Nanobody edits against ribosomal protein uL29

The target is large ribosomal subunit protein uL29 from a Chloroflexia bacterium: MNATEIRALDDIQLEGQLTALHGEWRDLRFDEAVGKLTTTSRIREIRRSIARIHTIRTERTLDAALQAGEPIRQKRRERSAPSWKGKKR

The starting nanobody, numbered sequentially along its chain: QVQLQESGGGLEQAGDSLRLSCAASGLTSRYYGIGWFRQAPGKEREFVAYINVAVNITYYTNSVKGRFTISRDNAKNTVYLQMNSLKPEDTAVYYCARGSLLASFFLAEEYDYWGQGTQVTVSS

Predicted complex (target, then binder):
Amino acid sequence: MNATEIRALDDIQLEGQLTALHGEWRDLRFDEAVGKLTTTSRIREIRRSIARIHTIRTERTLDAALQAGEPIRQKRRERSAPSWKGKKR
Amino acid sequence: QVQLQESGGGLEQAGDSLRLSCAASGLTSRYYGIGWFRQAPGKEREFVAYINVAVNITYYTNSVKGRFTISRDNAKNTVYLQMNSLKPEDTAVYYCARGSLLASFFLAEEYDYWGQGTQVTVSS
Repeated sequence: MNATEIRALDDIQLEGQLTALHGEWRDLRFDEAVGKLTTTSRIREIRRSIARIHTIRTERTLDAALQAGEPIRQKRRERSAPSWKGKKR
Repeated sequence: QVQLQESGGGLEQAGDSLRLSCAASGLTSRYYGIGWFRQAPGKEREFVAYINVAVNITYYTNSVKGRFTISRDNAKNTVYLQMNSLKPEDTAVYYCARGSLLASFFLAEEYDYWGQGTQVTVSS
């Protein structure tokens, strides 16, 4: 799942995806601990995806805070950003 | 070895409902997604719906939103596609497919395992 697809997910979906990825990582660590097939490239891809999701969540939190608090003196225009339906002022 | 089998296809009239099933066996992980794709004669396979079975998160192509519902029964390792308000343009062979949580859920080529398909025909 690339960054464009991650940005298409809403916050509830991103939280769910994080939960699922952490669950898979936990199972892969268990497999390694009991001597099963090593999946180091899979673990690295999971970690990369988790990091990308966190980056996008941080961007949304900052965007939501700016829109809700109006503390920044920039002219606000509605962006075509369909991924956040709960983003109302 | 992962195997997927669709069932529940058939002949329906416009406005009717139909439920497809995708039964999975040979699973080695509970962390995956199931996608439903459909292919009409002479067309490419197109994305219909997706579910992340670990956390029950779903996505739909625009033409089926509000009419189709994807769901999962974890005890049976089965994914369902409930198709309501059927239209003639829904006529196709429907496939279920399994992919990793990292796969692009819209792209058929990123799915590793495929069912054989089930025919859905909707007459006017």

All structures and binding effects here are computed predictions rather than laboratory measurements.

Q: If we introduce phenylalanine in place of the nanobody's Asn52, valine in place of Tyr59 and phenylalanine in place of Leu102, should we expect improvement?

A: No, expect a large decline. In CDR2, Asn52 hydrogen-bonds to target Gln17 and Tyr59 rests against target Leu9 and Gln13. In CDR3, Leu102 lies against the target's Arg42, Glu45 and Ile46. Phenylalanine cannot reproduce the asparagine's bond and valine shortens the reach at 59, but the mutant has no reliable pose to show which matters. The starting design remains the current lead.

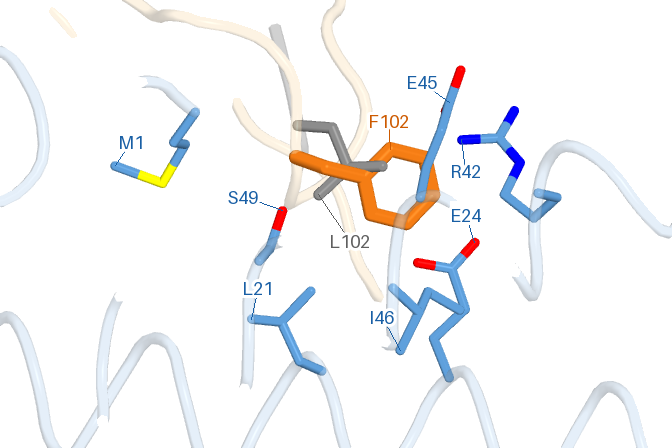
Phenylalanine in place of Leu102 near target Arg42, Glu45 and Ile46, with the old side chain gray, the new one orange and target residues blue. These views use one predicted model apiece and draw its polar contacts as dashes; a bond that most other predictions lack is treated as absent in the text.

Q: Is the target predicted to be bound less tightly with arginine in place of Asn52, tryptophan in place of Tyr59 and asparagine in place of Ser104?

A: Yes, far less tightly. Asn52 and CDR3's Ser104 are short hydrogen-bonding partners for target Gln17 and Glu5. Longer replacements may overshoot, and tryptophan may crowd target Leu9, though the new placement is too uncertain to tell.

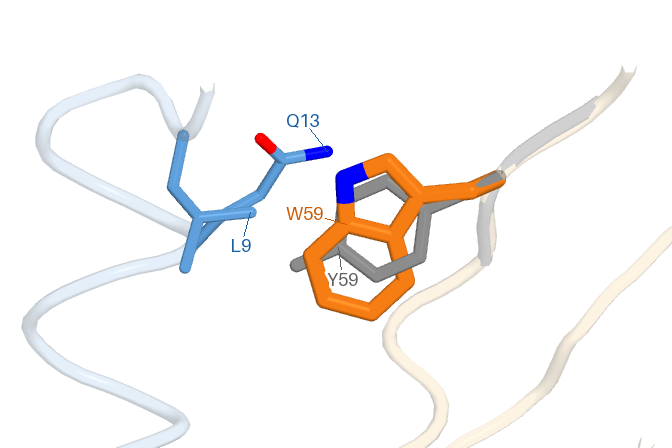
Tryptophan in place of Tyr59, laid onto the earlier pose beside target Leu9 and Gln13.

Q: True or false: arginine in place of Tyr31, serine in place of Tyr59 and phenylalanine in place of Leu102 would cost predicted binding.

A: True, much of it is lost. Tyr31 in CDR1 covers target Ala20, Gly23, Glu24 and Asp27, where small helical residues leave room for a flat ring. Arginine complements the acids in charge but may fit less well. With two other edits and no dependable pose, the cause stays open.

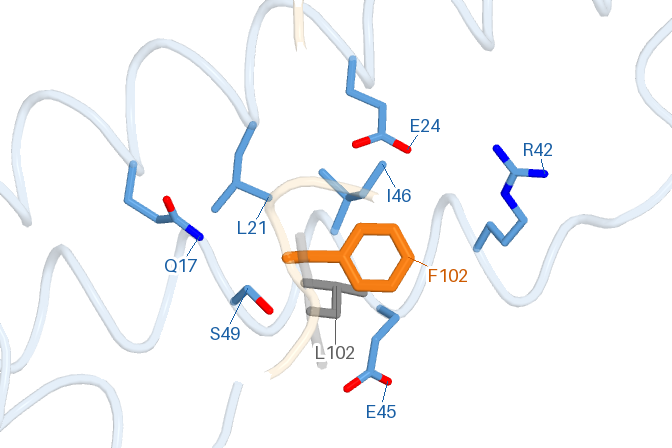
Phenylalanine in place of Leu102 amid target Leu21, Glu24, Arg42 and Glu45.

Q: Is the computed effect on affinity of asparagine in place of Tyr31, asparagine in place of Ala54 and tryptophan in place of Ala103 positive, negative or null?

A: Strongly negative. Ala54 in CDR2 and Ala103 in CDR3 only graze target Ala20 and Met1, respectively, but light contact need not mean spare room. Added bulk or the missing Tyr31 ring could explain why no clear binding mode emerges.

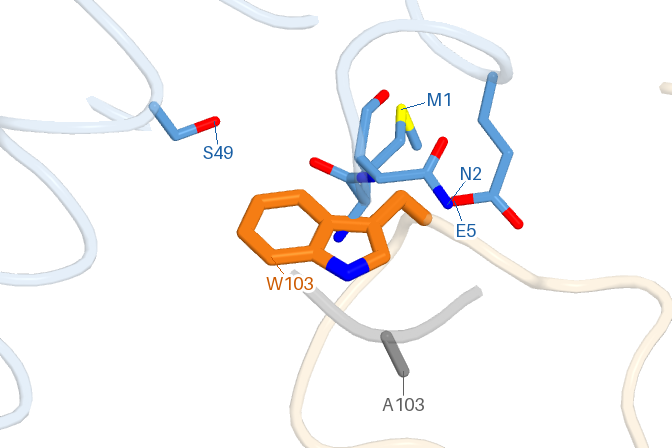
Tryptophan in place of Ala103, laid onto the earlier pose near target Met1, Glu5 and Ser49.

Q: Any predicted binding penalty from serine in place of Ile57 and histidine in place of Tyr59?

A: Yes, a heavy one. These CDR2 neighbours together cover target Leu9, Gln13 and Gly16. Both replacements are smaller and more polar, which probably weakens that cover, although the mutant's own contacts cannot be established.

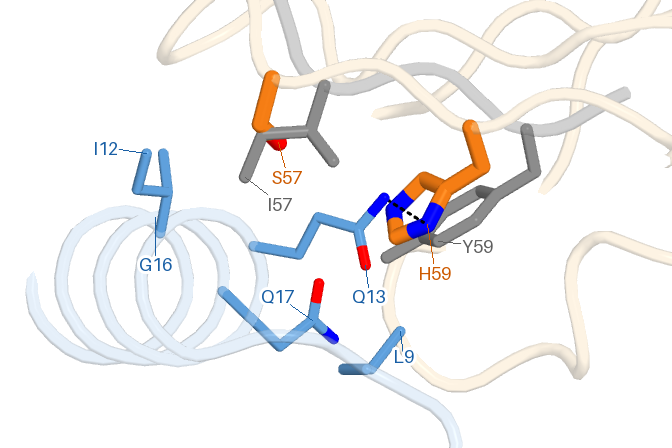
Serine in place of Ile57 and histidine in place of Tyr59, near target Leu9, Gln13 and Gly16.

Q: What is the net effect on modelled binding of isoleucine in place of Arg30 and leucine in place of Ser104?

A: A large net loss. Arg30 in CDR1 forms a salt bridge with target Asp27, and Ser104 hydrogen-bonds to target Glu5. Hydrocarbon side chains can do neither, a plausible reason why the mutant finds no convincing position.

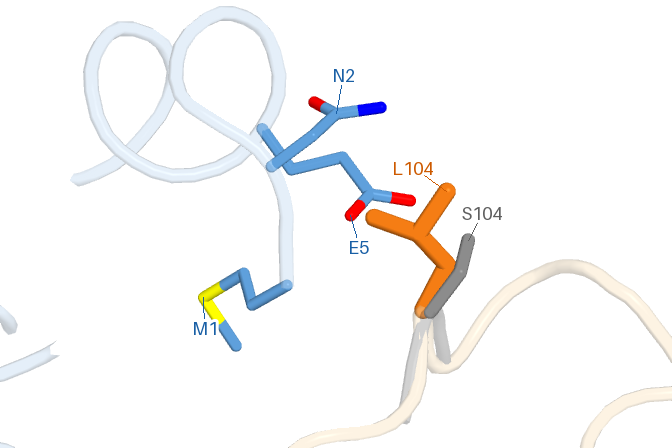
Leucine in place of Ser104, laid onto the earlier pose near target Met1, Asn2 and Glu5.

Q: Should we expect isoleucine in place of Val55 to improve the binder?

A: No, expect a decline. Val55 in CDR2 nestles against target Gly16, Thr19 and Ala20. Isoleucine adds just one carbon, yet the pose becomes uncertain. This edit stands alone, so it suggests a close fit against the helix with little room to grow.

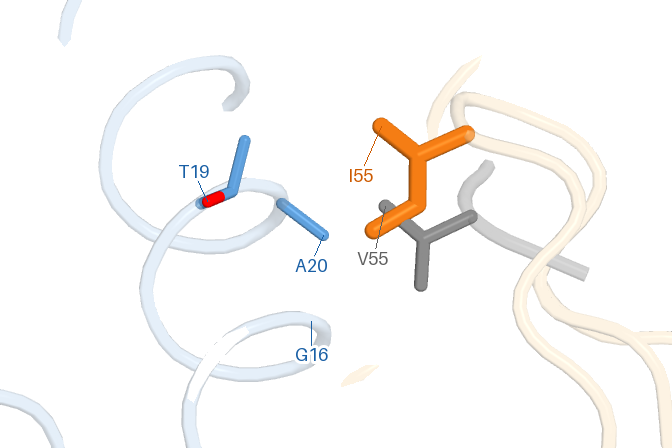
Isoleucine in place of Val55 beside target Gly16, Thr19 and Ala20.

Q: Will the modelled grip on the target be looser with tyrosine in place of Phe105?

A: Yes, looser. Phe105 in CDR3 sits against the target's nonpolar Met1 and Leu9. The only addition is a hydroxyl, which may crowd them or be buried without a partner; the mutant's placement is too doubtful to decide.

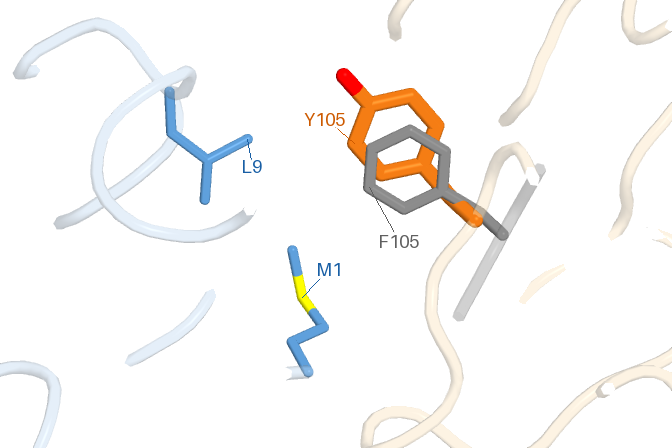
Tyrosine in place of Phe105 beside target Met1 and Leu9.

Q: True or false: leucine in place of Tyr31, leucine in place of Ala54 and methionine in place of Tyr59 would cost predicted binding.

A: True, and the loss is large. The edits remove flat rings from the target's Gly23 and Leu9 patches and add bulk near its Ala20. No trustworthy pose results, hinting that hydrophobic character alone is not enough here.

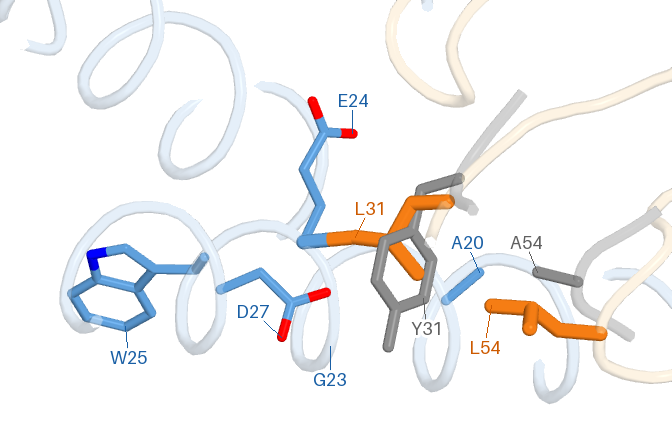
Leucines in place of Tyr31 and Ala54, near target Ala20, Gly23, Glu24 and Asp27.

Q: Is the predicted effect on affinity of asparagine in place of Leu101 and leucine in place of Ala103 positive, negative or null?

A: Positive. In CDR3, Leu101 lies against target Ala20 and Leu21 and bonds to Gln17 through its backbone, whereas Asn101 only brushes target Glu24 and Glu45. The loop appears to resettle: Leu102 takes over target Ala20, giving up Glu45 and its backbone bond to Met1, and Leu103 reaches Glu45. The nanobody's Thr58 also gains a backbone hydrogen bond to target Gln13. The benefit may come from this rearrangement. Both edits enter the current lead.

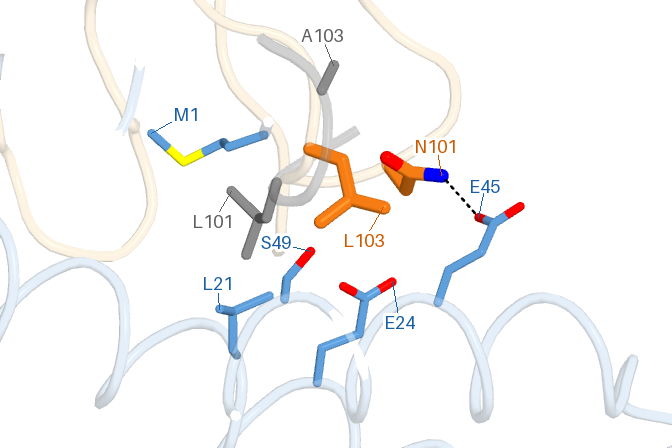
Asparagine in place of Leu101 and leucine in place of Ala103, with the old binder laid onto the new pose near target Leu21, Glu24 and Glu45.

Q: Any predicted binding penalty from arginine in place of Ser100?

A: None; it is a bonus. By now Ser100 in CDR3 has no lasting contact with the target, and neither does the arginine. Elsewhere, Tyr31 gains hydrogen bonds to target Asp27 and the Gly23 backbone, and Leu103 meets target Met1. The effect seems indirect, perhaps through loop shape or charge. Arg100 joins the current lead.

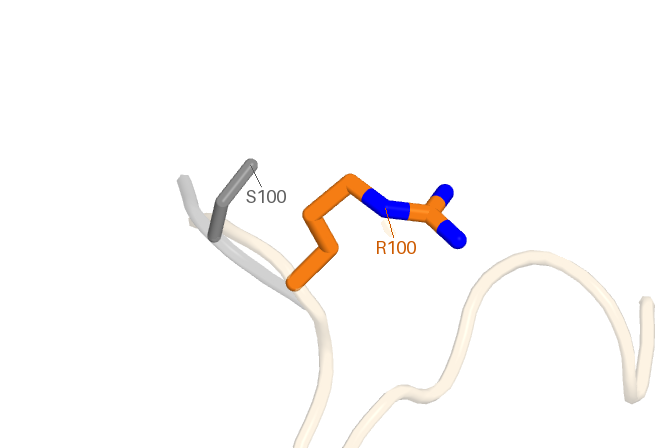
Arginine in place of Ser100, with no target residue near enough to draw.

Q: What is the net effect on computed binding when the current lead takes aspartate in place of Tyr31 and serine in place of Asn101?

A: A net loss. Tyr31's packing and hydrogen bonds disappear, as does the contact Asn101 now makes with target Arg42, and neither replacement engages the target steadily. The nanobody's Tyr50 and Asn52 also lose their bonds to target Gln17. Aspartate may be repelled by target Glu24 and Asp27, though its share is not isolated.

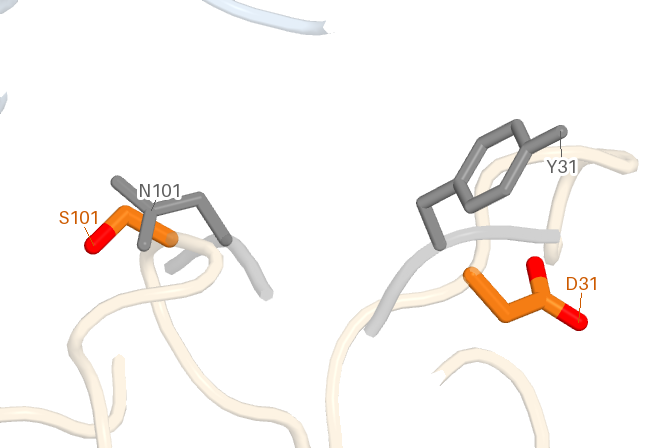
Aspartate in place of Tyr31 and serine in place of Asn101, with the old binder laid onto the new pose and no target residue within drawing range.

Q: Should we expect improvement from asparagine in place of Tyr31, glutamate in place of Asn101 and histidine in place of Glu110?

A: No, expect a steep decline. Replacing Glu110 in CDR3 removes a like charge near target Glu5, but Glu101 brings one toward target Glu24 and Glu45, and the Tyr31 ring is gone. These costs may outweigh any relief; the pose is unresolved.

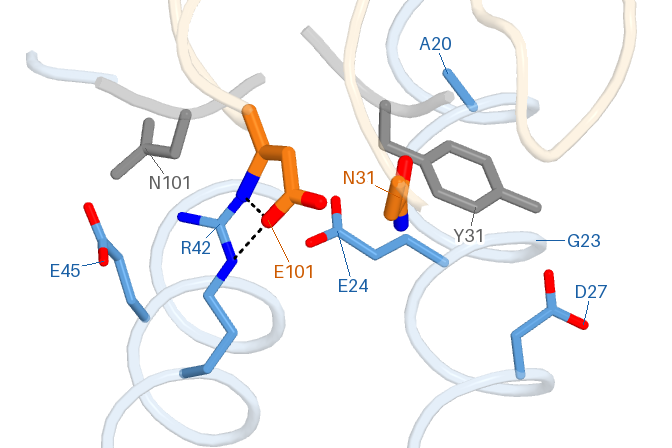
Asparagine in place of Tyr31 and glutamate in place of Asn101, near target Glu24, Asp27, Arg42 and Glu45.

Q: Is the target predicted to be held less tightly with isoleucine in place of Tyr31 and arginine in place of Phe105?

A: Yes, less tightly. The nanobody adopts a different pose, in which Ile31 keeps none of the tyrosine's contacts. Arg105 forms a salt bridge with target Glu5 but gives up the phenylalanine's packing on Met1 and Leu9. The charge pair apparently cannot repay the combined losses.

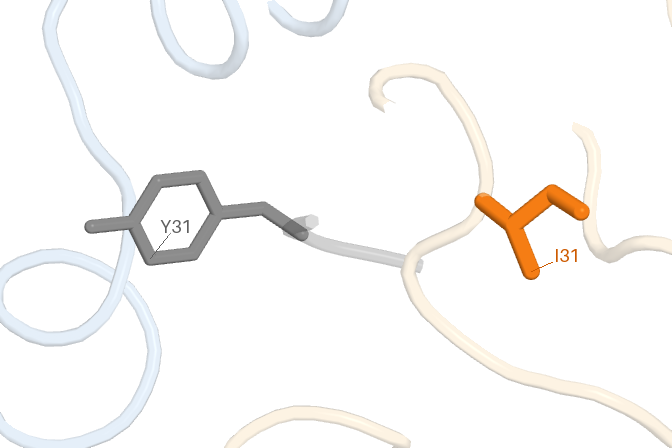
Isoleucine in place of Tyr31, with the old binder laid onto the new pose and no target residue close enough to show.

Q: True or false: phenylalanine in place of Ile57, leucine in place of Asn101 and aspartate in place of Glu110 would cost predicted binding.

A: True, a great deal. A ring may be too bulky where Ile57 meets target Gln13 and Gly16. Restoring Leu101 could undo the CDR3 rearrangement, and Asp110 retains the negative charge near target Glu5. Without a credible pose, these remain guesses.

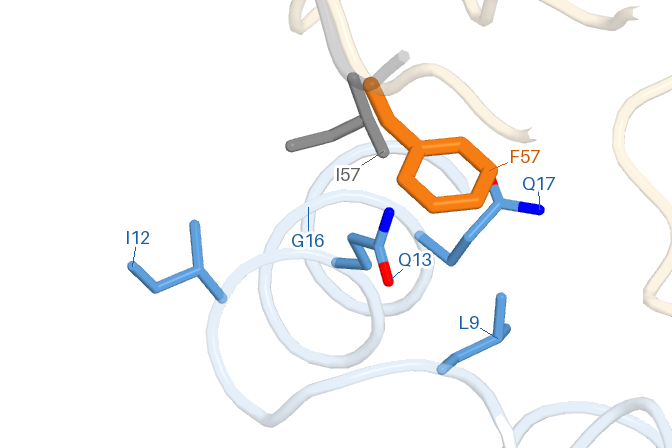
Phenylalanine in place of Ile57 near target Gln13, Gly16 and Gln17.

Q: Is the modelled effect on affinity of alanine in place of Gly33, valine in place of Ile57 and glycine in place of Phe106 positive, negative or null?

A: Positive. Val57 trades the isoleucine's contact with target Gly16 for Leu9 and Gln17, keeping Gln13. Gly106 in CDR3 loses the ring's packing on target Thr4 and Glu5 but preserves the backbone bond to Glu5. Position 33 in CDR1 makes no steady contact either way. Tyr31 gives up its hydrogen bonds and settles on target Ala20. Less bulk may allow closer seating, though no edit can be credited alone. All three enter the current lead.

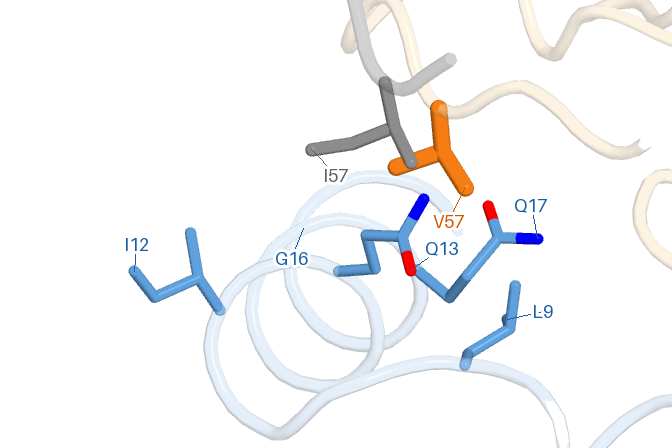
Valine in place of Ile57 near target Leu9, Gln13 and Gln17.

Q: Any predicted binding penalty from isoleucine in place of Tyr59, tryptophan in place of Leu102 and alanine in place of Ser104?

A: Yes, a severe one. Ile59 touches target Leu9 instead of Glu5 and Ala8. Trp102 keeps target Ala20 and Leu21 and hydrogen-bonds to Glu24, while Ala104 grazes Glu5. Val57 loses target Leu9 and Leu103 loses target Ser49, perhaps displaced by the added bulk, but the contacts do not explain so large a drop.

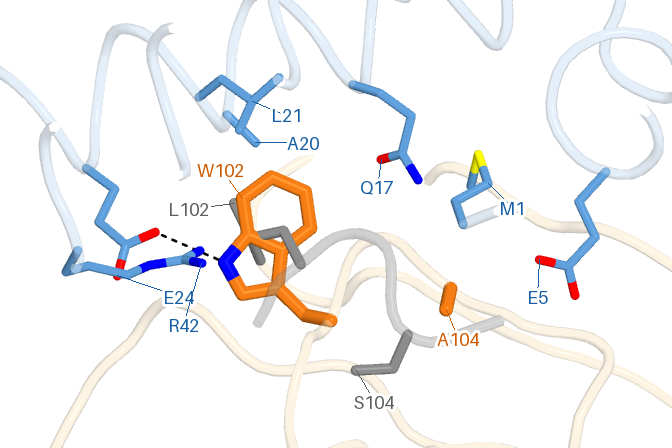
Tryptophan in place of Leu102 and alanine in place of Ser104, near target Glu5, Ala20, Leu21 and Glu24.

Q: What is the net predicted effect on binding of serine in place of Tyr59 and tyrosine in place of Leu107?

A: No meaningful net effect. Ser59 abandons target Glu5 and Ala8. In CDR3, where Leu107 only skims target Met1 and Glu5, Tyr107 lies against Glu5 and hydrogen-bonds to it, while Gly106 loses its own bond there. Gains and losses may cancel, and the current lead stands.

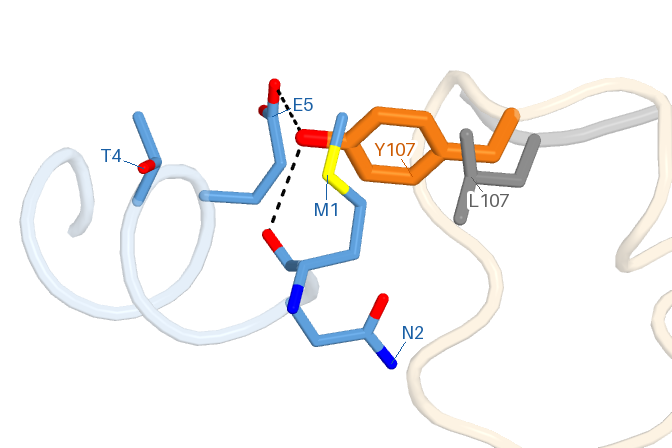
Tyrosine in place of Leu107 near target Met1, Thr4 and Glu5.

The best design carries Ala33, Val57, Arg100, Asn101, Leu103 and Gly106. It is predicted to bind far better than the start, with moderate confidence in its interface. Its sequence is: QVQLQESGGGLEQAGDSLRLSCAASGLTSRYYAIGWFRQAPGKEREFVAYINVAVNVTYYTNSVKGRFTISRDNAKNTVYLQMNSLKPEDTAVYYCARGRNLLSFGLAEEYDYWGQGTQVTVSS

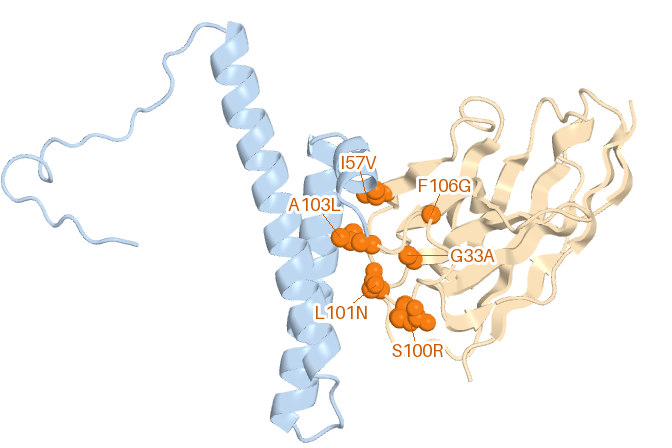
The final complex, with the target pale blue, the nanobody pale orange and side chains that differ from the start as orange spheres.

Against this target, the predictions favor compact hydrophobic side chains along its N-terminal helices: the nanobody's Val55 at target Gly16 and Ala20, Val57 at Leu9, Gln13 and Gln17, Leu102 at Ala20 and Leu21, and Leu103 at Met1 and Ser49. They favor rings at Tyr31, over target Gly23, and Phe105, against target Leu9. Tyr59 contributes packing but can go without a net cost when Tyr107 comes in.

The modelled polar anchors are the nanobody's Arg30 to target Asp27, Tyr50 and Asn52 to target Gln17, and the Thr58 and Gly106 backbones to target Gln13 and Glu5. Arg100 seems to help indirectly. The predictions argue against isoleucine at 55 and tyrosine at 105, each tested alone. More tentatively, since these came with other edits, they disfavor replacing Tyr31, putting rings at 57 or 102, and placing acids near the target's Glu24 and Asp27.